Engineer: The target is the sulfurtransferase TusC from Hahella: MSAKRLLFVFSNSPFGNALGAEGLDAVLAASVFDQDVTLIFQLDGIYQLMKDGDTADIGIKDHRKGFKALEMYGVDTILVDAMDMEARGITESQLAIPAQPVDRTKITETIHQADAIFTF

The starting binder is a nanobody: QVQLVESGGGLVQPGGSLRLSCAASGFTVLLHRMYWVRQAPGKGPEWLSHMKPFTGSKKYTDSVKGRFTISRDNAKNTLYLQMNSLKPDDTAVYYCVAKKRFTIDIFYWGQGTQVTVSS

Backbone model:
Amino acid sequence: MSAKRLLFVFSNSPFGNALGAEGLDAVLAASVFDQDVTLIFQLDGIYQLMKDGDTADIGIKDHRKGFKALEMYGVDTILVDAMDMEARGITESQLAIPAQPVDRTKITETIHQADAIFTF
Amino acid sequence: QVQLVESGGGLVQPGGSLRLSCAASGFTVLLHRMYWVRQAPGKGPEWLSHMKPFTGSKKYTDSVKGRFTISRDNAKNTLYLQMNSLKPDDTAVYYCVAKKRFTIDIFYWGQGTQVTVSS
Repeated sequence: MSAKRLLFVFSNSPFGNALGAEGLDAVLAASVFDQDVTLIFQLDGIYQLMKDGDTADIGIKDHRKGFKALEMYGVDTILVDAMDMEARGITESQLAIPAQPVDRTKITETIHQADAIFTF
Repeated sequence: QVQLVESGGGLVQPGGSLRLSCAASGFTVLLHRMYWVRQAPGKGPEWLSHMKPFTGSKKYTDSVKGRFTISRDNAKNTLYLQMNSLKPDDTAVYYCVAKKRFTIDIFYWGQGTQVTVSS
């Protein structure tokens, strides 16, 4: 049976561990079972990608540590909604994790190609 | 500067074997999704196989599954394609391809190596 194309969409602010163990665990599990994993960050979920060394006190996780775990499990497709970045005044240089800004057409295409979608 | 250099192509009789190599520079093969793609005369490109970064999980199209094996040597930064039970339909230019990390649609291509399967 072919590998499933799984899409993990992070839309919620990182405050209070929204991206935390649940989303990361689900991505890692899918990667272990040889599924094709794509991550999309949109809306306030983009803040989970931002460089922010001083936010640990309010529950925001170390993005570099999370990025390393994703890389080691072979996660190699990380997208961010370019319009949501622009609306929030966020530039690529502010992101702690390399991610590709994409337009809404690419988001729609990626959703249509997915076998399953998980949101966080 | 990213560079991919394929070698090991040539003329082989039906039923024979070849091993293709792809020497990579400017990036680390371990960290990239790596592919073999072929293009036969008059046809579009066929994405034959890939290998996931780190884990090394492999996928193949049905036309080559069981006959071709993708592998890598991380110490030599080199990707391989072992091709067994070759058929005339396998005649094509074979390309080594790397996906740019964290993108969905940006690829680096080698120049290709010719494989010809004929009596």

Where do they meet?

Analyst: Numbering runs sequentially along each chain, without an antibody scheme. The binder's CDR1 and CDR2 face the target's acidic Asp34, Asp36 and Asp76 and its Glu71 to Gly74 stretch. CDR3 lies along target Asp76 to Leu79 and reaches Gln100 and Lys106. All structures and binding effects here are computed rather than measured.

Engineer: The first round changes phenylalanine 54 to histidine and phenylalanine 102 to lysine. Binder Phe54 touches target Glu71 and Met72; Phe102 sits against target Phe67, Asp76, Ile78 and Pro98, pairing backbones with Asp76 and Ile78. What would you expect for binding?

Analyst: Probably a large loss, so the start remains the incumbent. No reliable pose emerges. Charge in a hydrophobic patch is a plausible cause, though either edit could contribute.

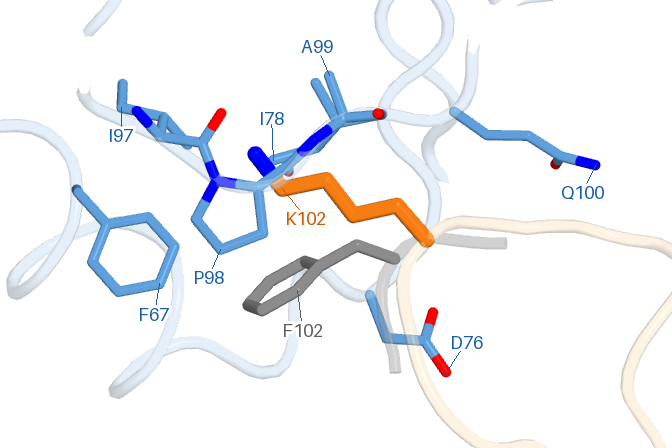
Phenylalanine 102 to lysine, overlaid on the earlier pose, with the old side chain gray, the new orange, and target residues including Phe67, Ile78 and Pro98 blue. In every panel, a dashed line is a polar contact in that particular model; the text counts only contacts that most of the models share.

Engineer: How do proline 53 to methionine and phenylalanine 102 to isoleucine look? Binder Pro53 touches target Gly74 and Asp76, and Phe102 occupies that patch.

Analyst: Poor: predicted binding deteriorates sharply, with no dependable pose. Hydrophobicity alone may not replace the ring, or the loop may need proline's rigidity.

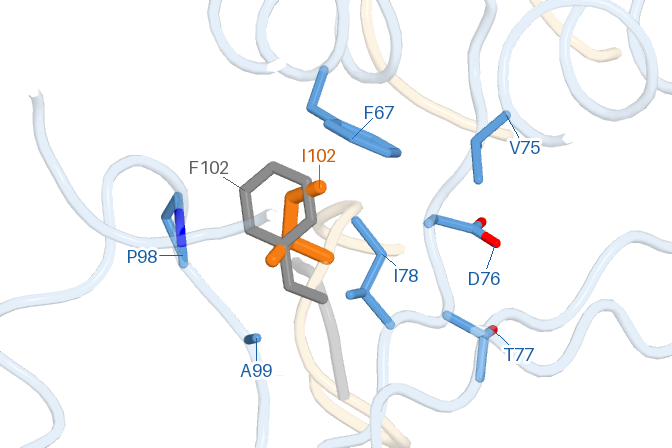
Phenylalanine 102 to isoleucine, near target Phe67, Ile78 and Pro98.

Engineer: Next are phenylalanine 102 to leucine, in the same patch, and aspartate 105 to glutamine. Binder Asp105 hydrogen-bonds to target Gln100 and salt-bridges Lys106. Does this keep, gain or lose binding?

Analyst: It is likely to lose a great deal, and its placement is uncertain. Losing the ring, the charge pair or both could explain that.

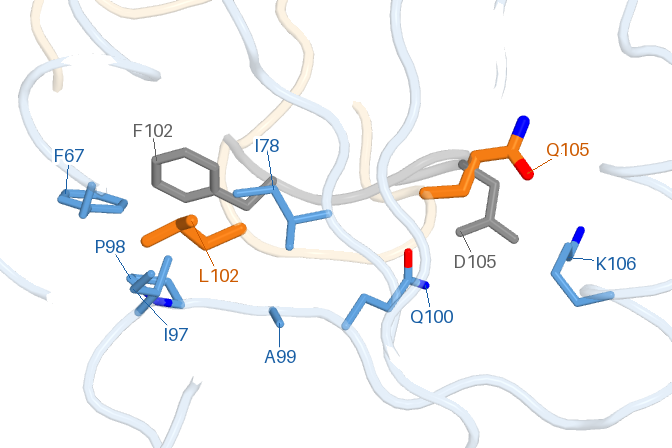
Phenylalanine 102 to leucine and aspartate 105 to glutamine, overlaid on the earlier pose near target Phe67, Gln100 and Lys106.

Engineer: Is binding preserved with phenylalanine 54 to isoleucine and arginine 101 to leucine? Binder Phe54 rests on target Glu71 and Met72, and Arg101 salt-bridges that glutamate.

Analyst: Preserved and improved, in the prediction, making this the incumbent. Ile54 meets target Met72 and Gly74, and Leu101 meets target Glu71 and Asp76. Binder Leu31 gains target Met72, while binder Lys52 engages target Asp36 and the Asp34 backbone. Binder Thr55 leaves target Tyr73. Compact aliphatic side chains may let the loops settle better.

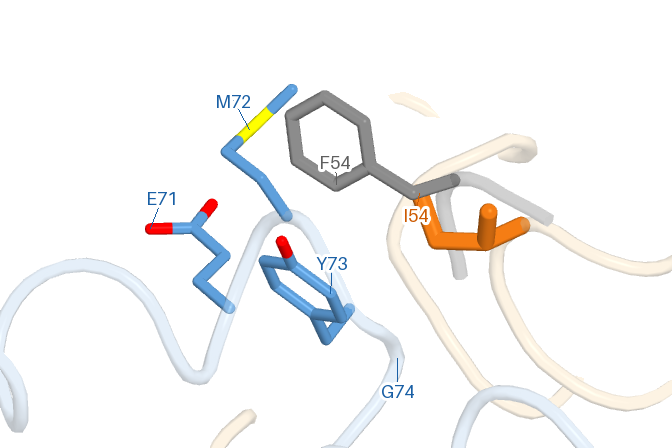
Phenylalanine 54 to isoleucine, near target Glu71, Met72 and Gly74.

Engineer: Evaluate serine 57 to aspartate with lysine 100 to valine. Binder Ser57 hydrogen-bonds to target Asp34, and Lys100 grazes target Asp76.

Analyst: It probably falls far below the incumbent. Val100 still grazes Asp76, but Asp57 puts negative charge against target Asp34, suggesting repulsion. Binder Lys52 loses its bonds to Asp34, although binder Lys59 gains a salt bridge there.

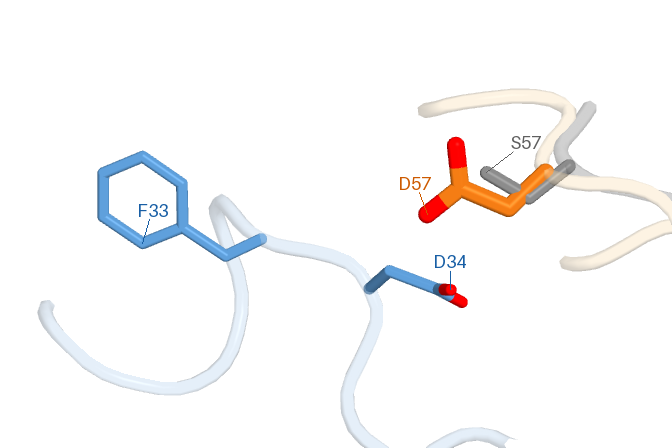
Serine 57 to aspartate, beside target Phe33 and Asp34.

Engineer: Do leucine 101 to tyrosine and isoleucine 106 to valine compromise binding? Binder Leu101 lies against target Glu71 and Asp76, and Ile106 brushes target Gln100.

Analyst: Yes, severely, as modelled. Tyr101 hydrogen-bonds to Glu71 but gives up Asp76, Val106 stays marginal, and binder Leu31 loses target Met72. The bulkier ring may fit poorly despite its new bond.

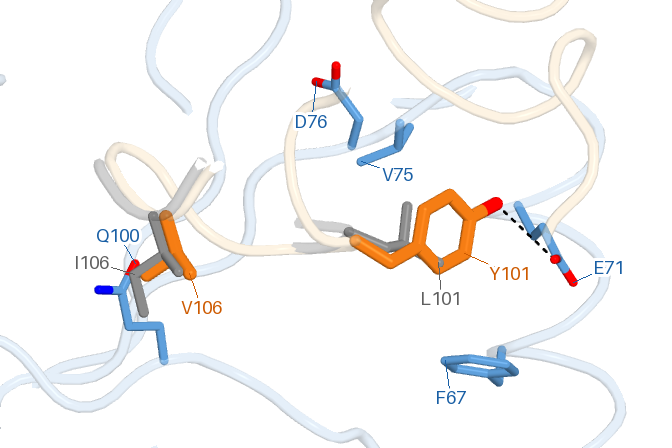
Leucine 101 to tyrosine and isoleucine 106 to valine, near target Glu71, Asp76 and Gln100.

Engineer: What should threonine 55 to tyrosine and leucine 101 to arginine do? Binder Thr55 hydrogen-bonds to target Asp34, and Leu101 touches target Glu71 and Asp76.

Analyst: Probably weaken binding. Tyr55 trades Asp34 for target Val32 and Tyr73. Arg101 regains its Glu71 salt bridge, but binder Leu31 loses target Met72. That charge pair may be worth less than leucine's packing.

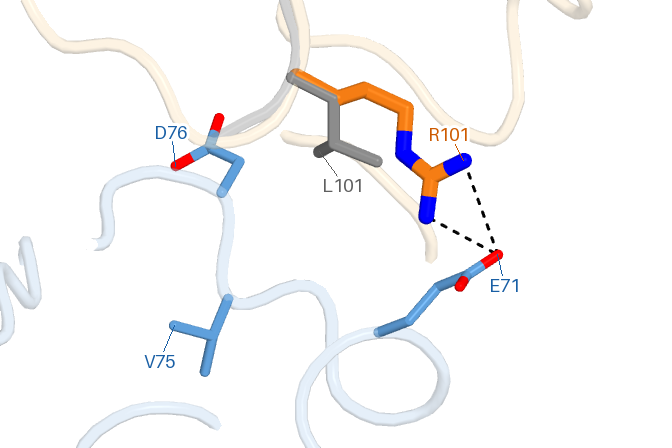
Leucine 101 to arginine, near target Glu71, Val75 and Asp76.

Engineer: How does leucine 101 to arginine look alongside valine 29 to isoleucine? The leucine has those same contacts, and binder Val29 has no lasting ones.

Analyst: Poor; computed binding deteriorates. Ile29 makes no lasting contact either, and Arg101 again bridges target Glu71. Binder Leu31 loses target Met72, and binder Lys52 its bridge to target Asp36. Two rounds now implicate the arginine, though neither isolates it.

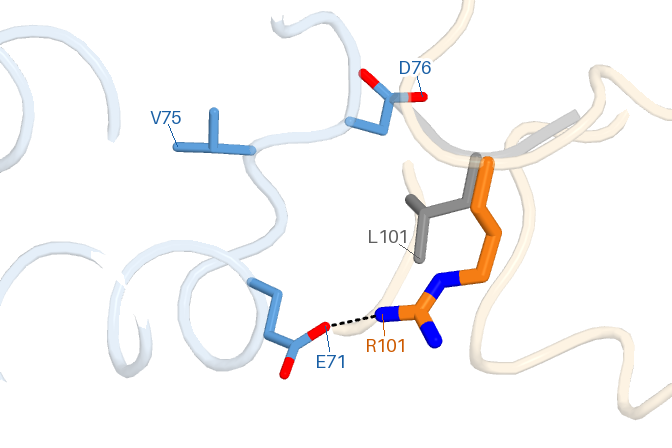
Leucine 101 to arginine, beside target Glu71, Val75 and Asp76.

Engineer: Take arginine 33 to glutamate and lysine 59 to arginine. Binder Arg33 salt-bridges target Asp36 and Asp76, while Lys59 has no stable partner in the incumbent. Is binding kept, gained or lost?

Analyst: A large loss is likely, with no credible pose. A glutamate facing two aspartates would presumably be repelled.

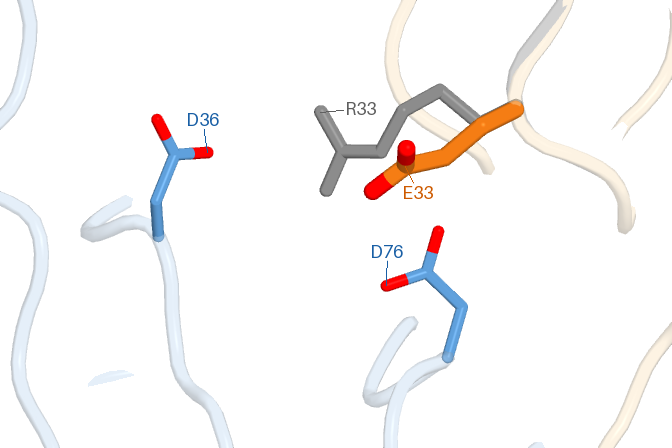
Arginine 33 to glutamate, overlaid on the earlier pose near target Asp36 and Asp76.

Engineer: Is binding preserved with threonine 55 to arginine and lysine 59 to histidine? Binder Thr55 bonds to target Asp34, and Lys59 remains unpartnered.

Analyst: It is predicted to improve, and both edits join the incumbent. Arg55 only skims target Ser31 and Val32, His59 holds no regular contact, and binder Leu31 loses target Met72. The contacts don't explain this gain.

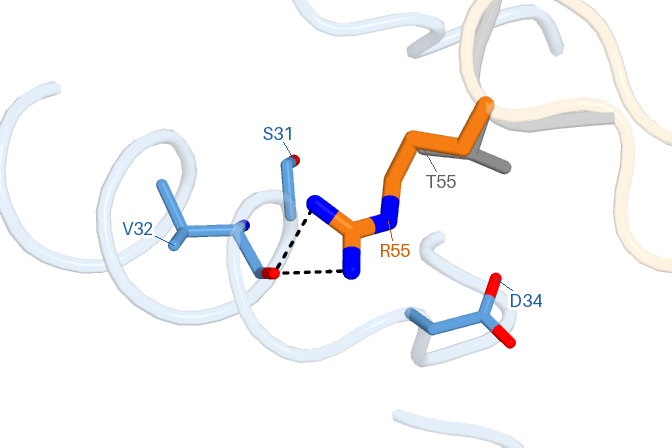
Threonine 55 to arginine, near target Ser31, Val32 and Asp34.

Engineer: Evaluate arginine 33 to histidine with lysine 52 to methionine. Binder Arg33 bridges target Asp36 and Asp76; Lys52 bridges target Asp34 and Asp36 and bonds to the Asp34 backbone.

Analyst: It probably underperforms the incumbent badly, and no trustworthy pose appears. Both edits remove positive charge that this acidic surface seems to need.

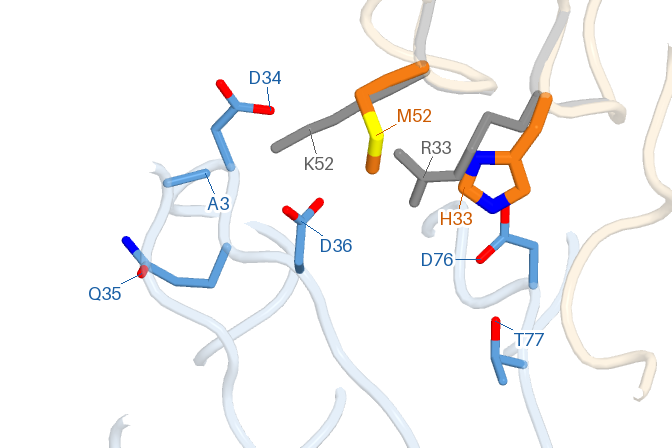
Arginine 33 to histidine and lysine 52 to methionine, overlaid on the earlier pose near target Asp34, Asp36 and Asp76.

Engineer: Do arginine 33 to lysine and isoleucine 54 to valine compromise binding? Binder Arg33 holds those two bridges, and Ile54 touches target Met72 and Gly74.

Analyst: Yes, the predicted loss is large. Val54 keeps both contacts, but Lys33 hardly reaches either aspartate, and binder Lys52, Pro53 and Lys99 also shed interactions. Arginine's reach and forked tip may matter beyond its charge.

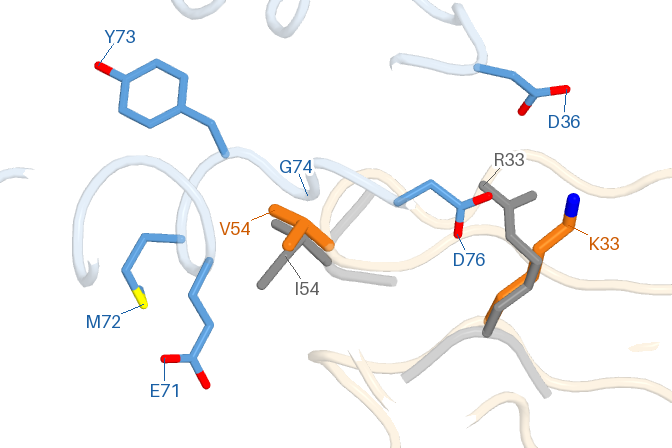
Arginine 33 to lysine and isoleucine 54 to valine, near target Asp36, Met72, Gly74 and Asp76.

Engineer: What would you expect from arginine 55 to lysine and serine 57 to asparagine? Binder Arg55 skims target Ser31 and Val32, and Ser57 hydrogen-bonds to target Asp34.

Analyst: Probably stronger binding, so this becomes the incumbent. Lys55 rests on target Val32 and bonds to its backbone, while Asn57 leans on Asp34. Binder His59 now hydrogen-bonds to Asp34, and binder Lys52 shifts its backbone bond to target Gln35. Together the edits may arrange a better polar network.

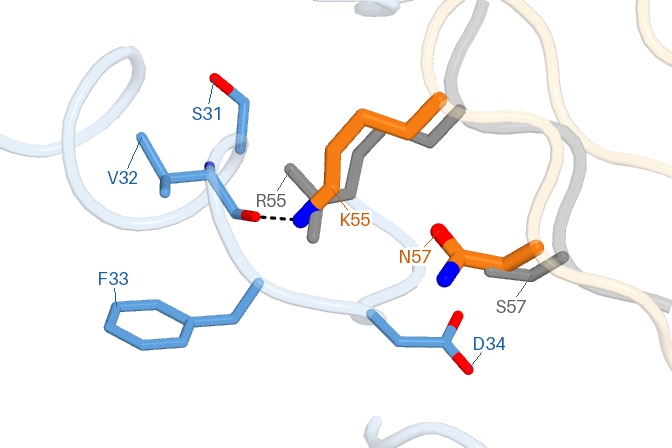
Arginine 55 to lysine and serine 57 to asparagine, near target Val32 and Asp34.

Engineer: How do lysine 52 to histidine and threonine 103 to asparagine look? Binder Lys52 holds target Asp34, Gln35 and Asp36, and Thr103 touches target Gln100.

Analyst: Poor: modelled binding drops steeply, leaving no convincing pose. Histidine, shorter and mostly neutral, probably cannot span both aspartates, though the asparagine may contribute.

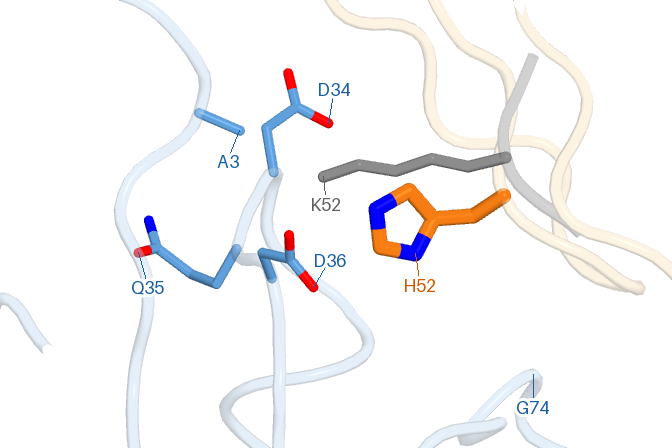
Lysine 52 to histidine, near target Asp34, Gln35 and Asp36.

Engineer: Would arginine 33 to leucine with asparagine 57 to glycine keep, gain or lose binding? Binder Arg33 bridges target Asp36 and Asp76, and Asn57 touches target Asp34.

Analyst: It is likely to lose heavily, and the pose is unresolved. Leucine cannot form those bridges, and glycine may loosen the loop.

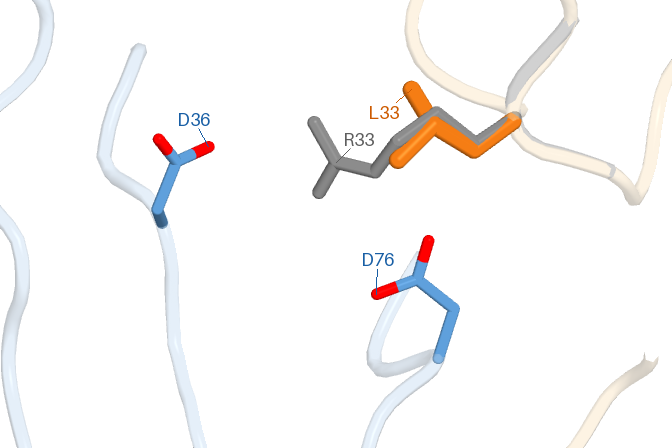
Arginine 33 to leucine, overlaid on the earlier pose near target Asp36 and Asp76.

Engineer: Is binding preserved with phenylalanine 102 to lysine and aspartate 105 to tyrosine? Binder Phe102's patch now includes target Val75 and Ile97, and Asp105 still holds target Gln100 and Lys106.

Analyst: No, predicted binding is greatly reduced, without a reliable placement. Burying a charge and removing a salt bridge could both hurt.

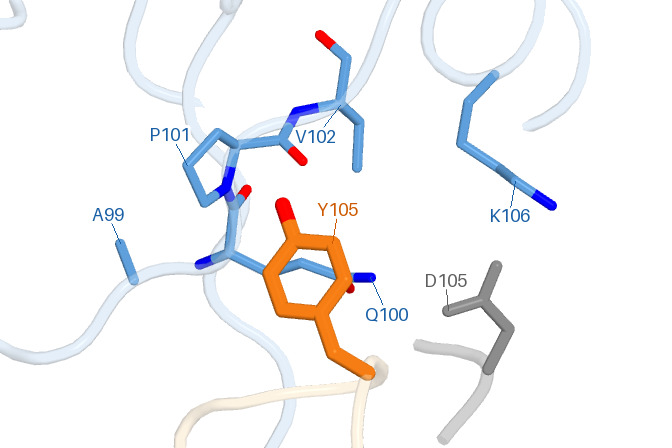
Aspartate 105 to tyrosine, overlaid on the earlier pose near target Gln100 and Lys106.

Engineer: Evaluate proline 53 to tyrosine with lysine 99 to arginine. Binder Pro53 touches target Gly74 and Asp76; Lys99 salt-bridges that aspartate and hydrogen-bonds to its backbone and to target Thr77.

Analyst: It probably trails the incumbent by far, with no settled pose. Larger side chains may crowd the space around Asp76.

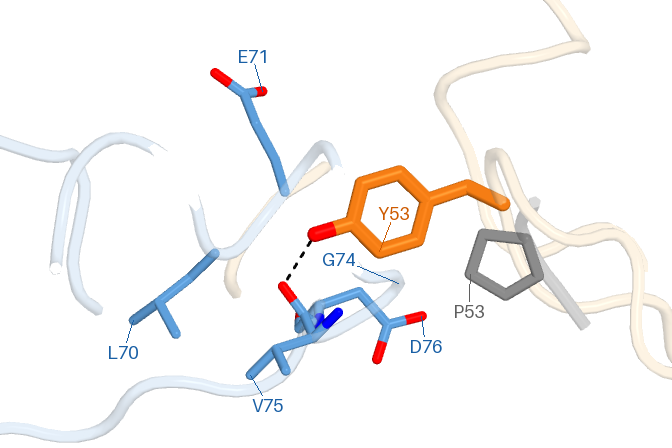
Proline 53 to tyrosine, near target Glu71, Gly74 and Asp76.

Engineer: Which design is best overall?

Analyst: The round thirteen incumbent, predicted to bind far better than the start. It carries Ile54, Lys55, Asn57, His59 and Leu101: QVQLVESGGGLVQPGGSLRLSCAASGFTVLLHRMYWVRQAPGKGPEWLSHMKPIKGNKHYTDSVKGRFTISRDNAKNTLYLQMNSLKPDDTAVYYCVAKKLFTIDIFYWGQGTQVTVSS

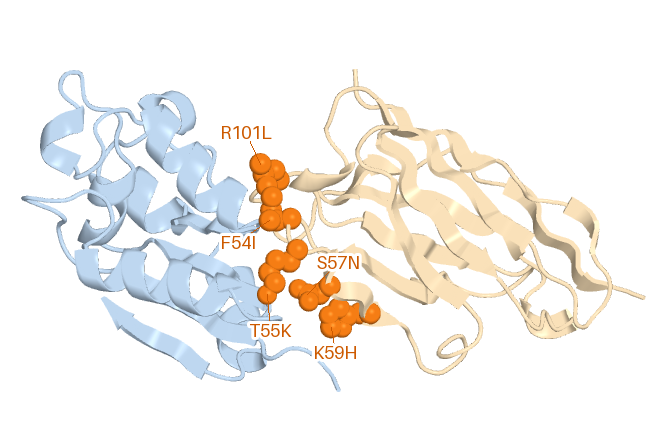
The final complex, with the target pale blue, the binder pale orange and side chains that differ from the start as orange spheres.

Engineer: What does this target want from a binder?

Analyst: The predictions favor long, positive side chains facing its Asp34, Asp36 and Asp76, specifically binder Arg33, Lys52 and Lys99. They also favor keeping binder Phe102 on the hydrophobic patch, Pro53 beside target Gly74, and Asp105 opposite target Lys106. Gains come around that core, with aliphatic Ile54 and Leu101 on the binder, and its Lys55, Asn57 and His59 near target Val32 and Asp34.

Because edits come in pairs, each individual preference is an inference. With that caution, the predictions argue against acids at binder positions 33 and 57, tyrosine or arginine at 101, and even conservative replacements of Arg33 or Phe102.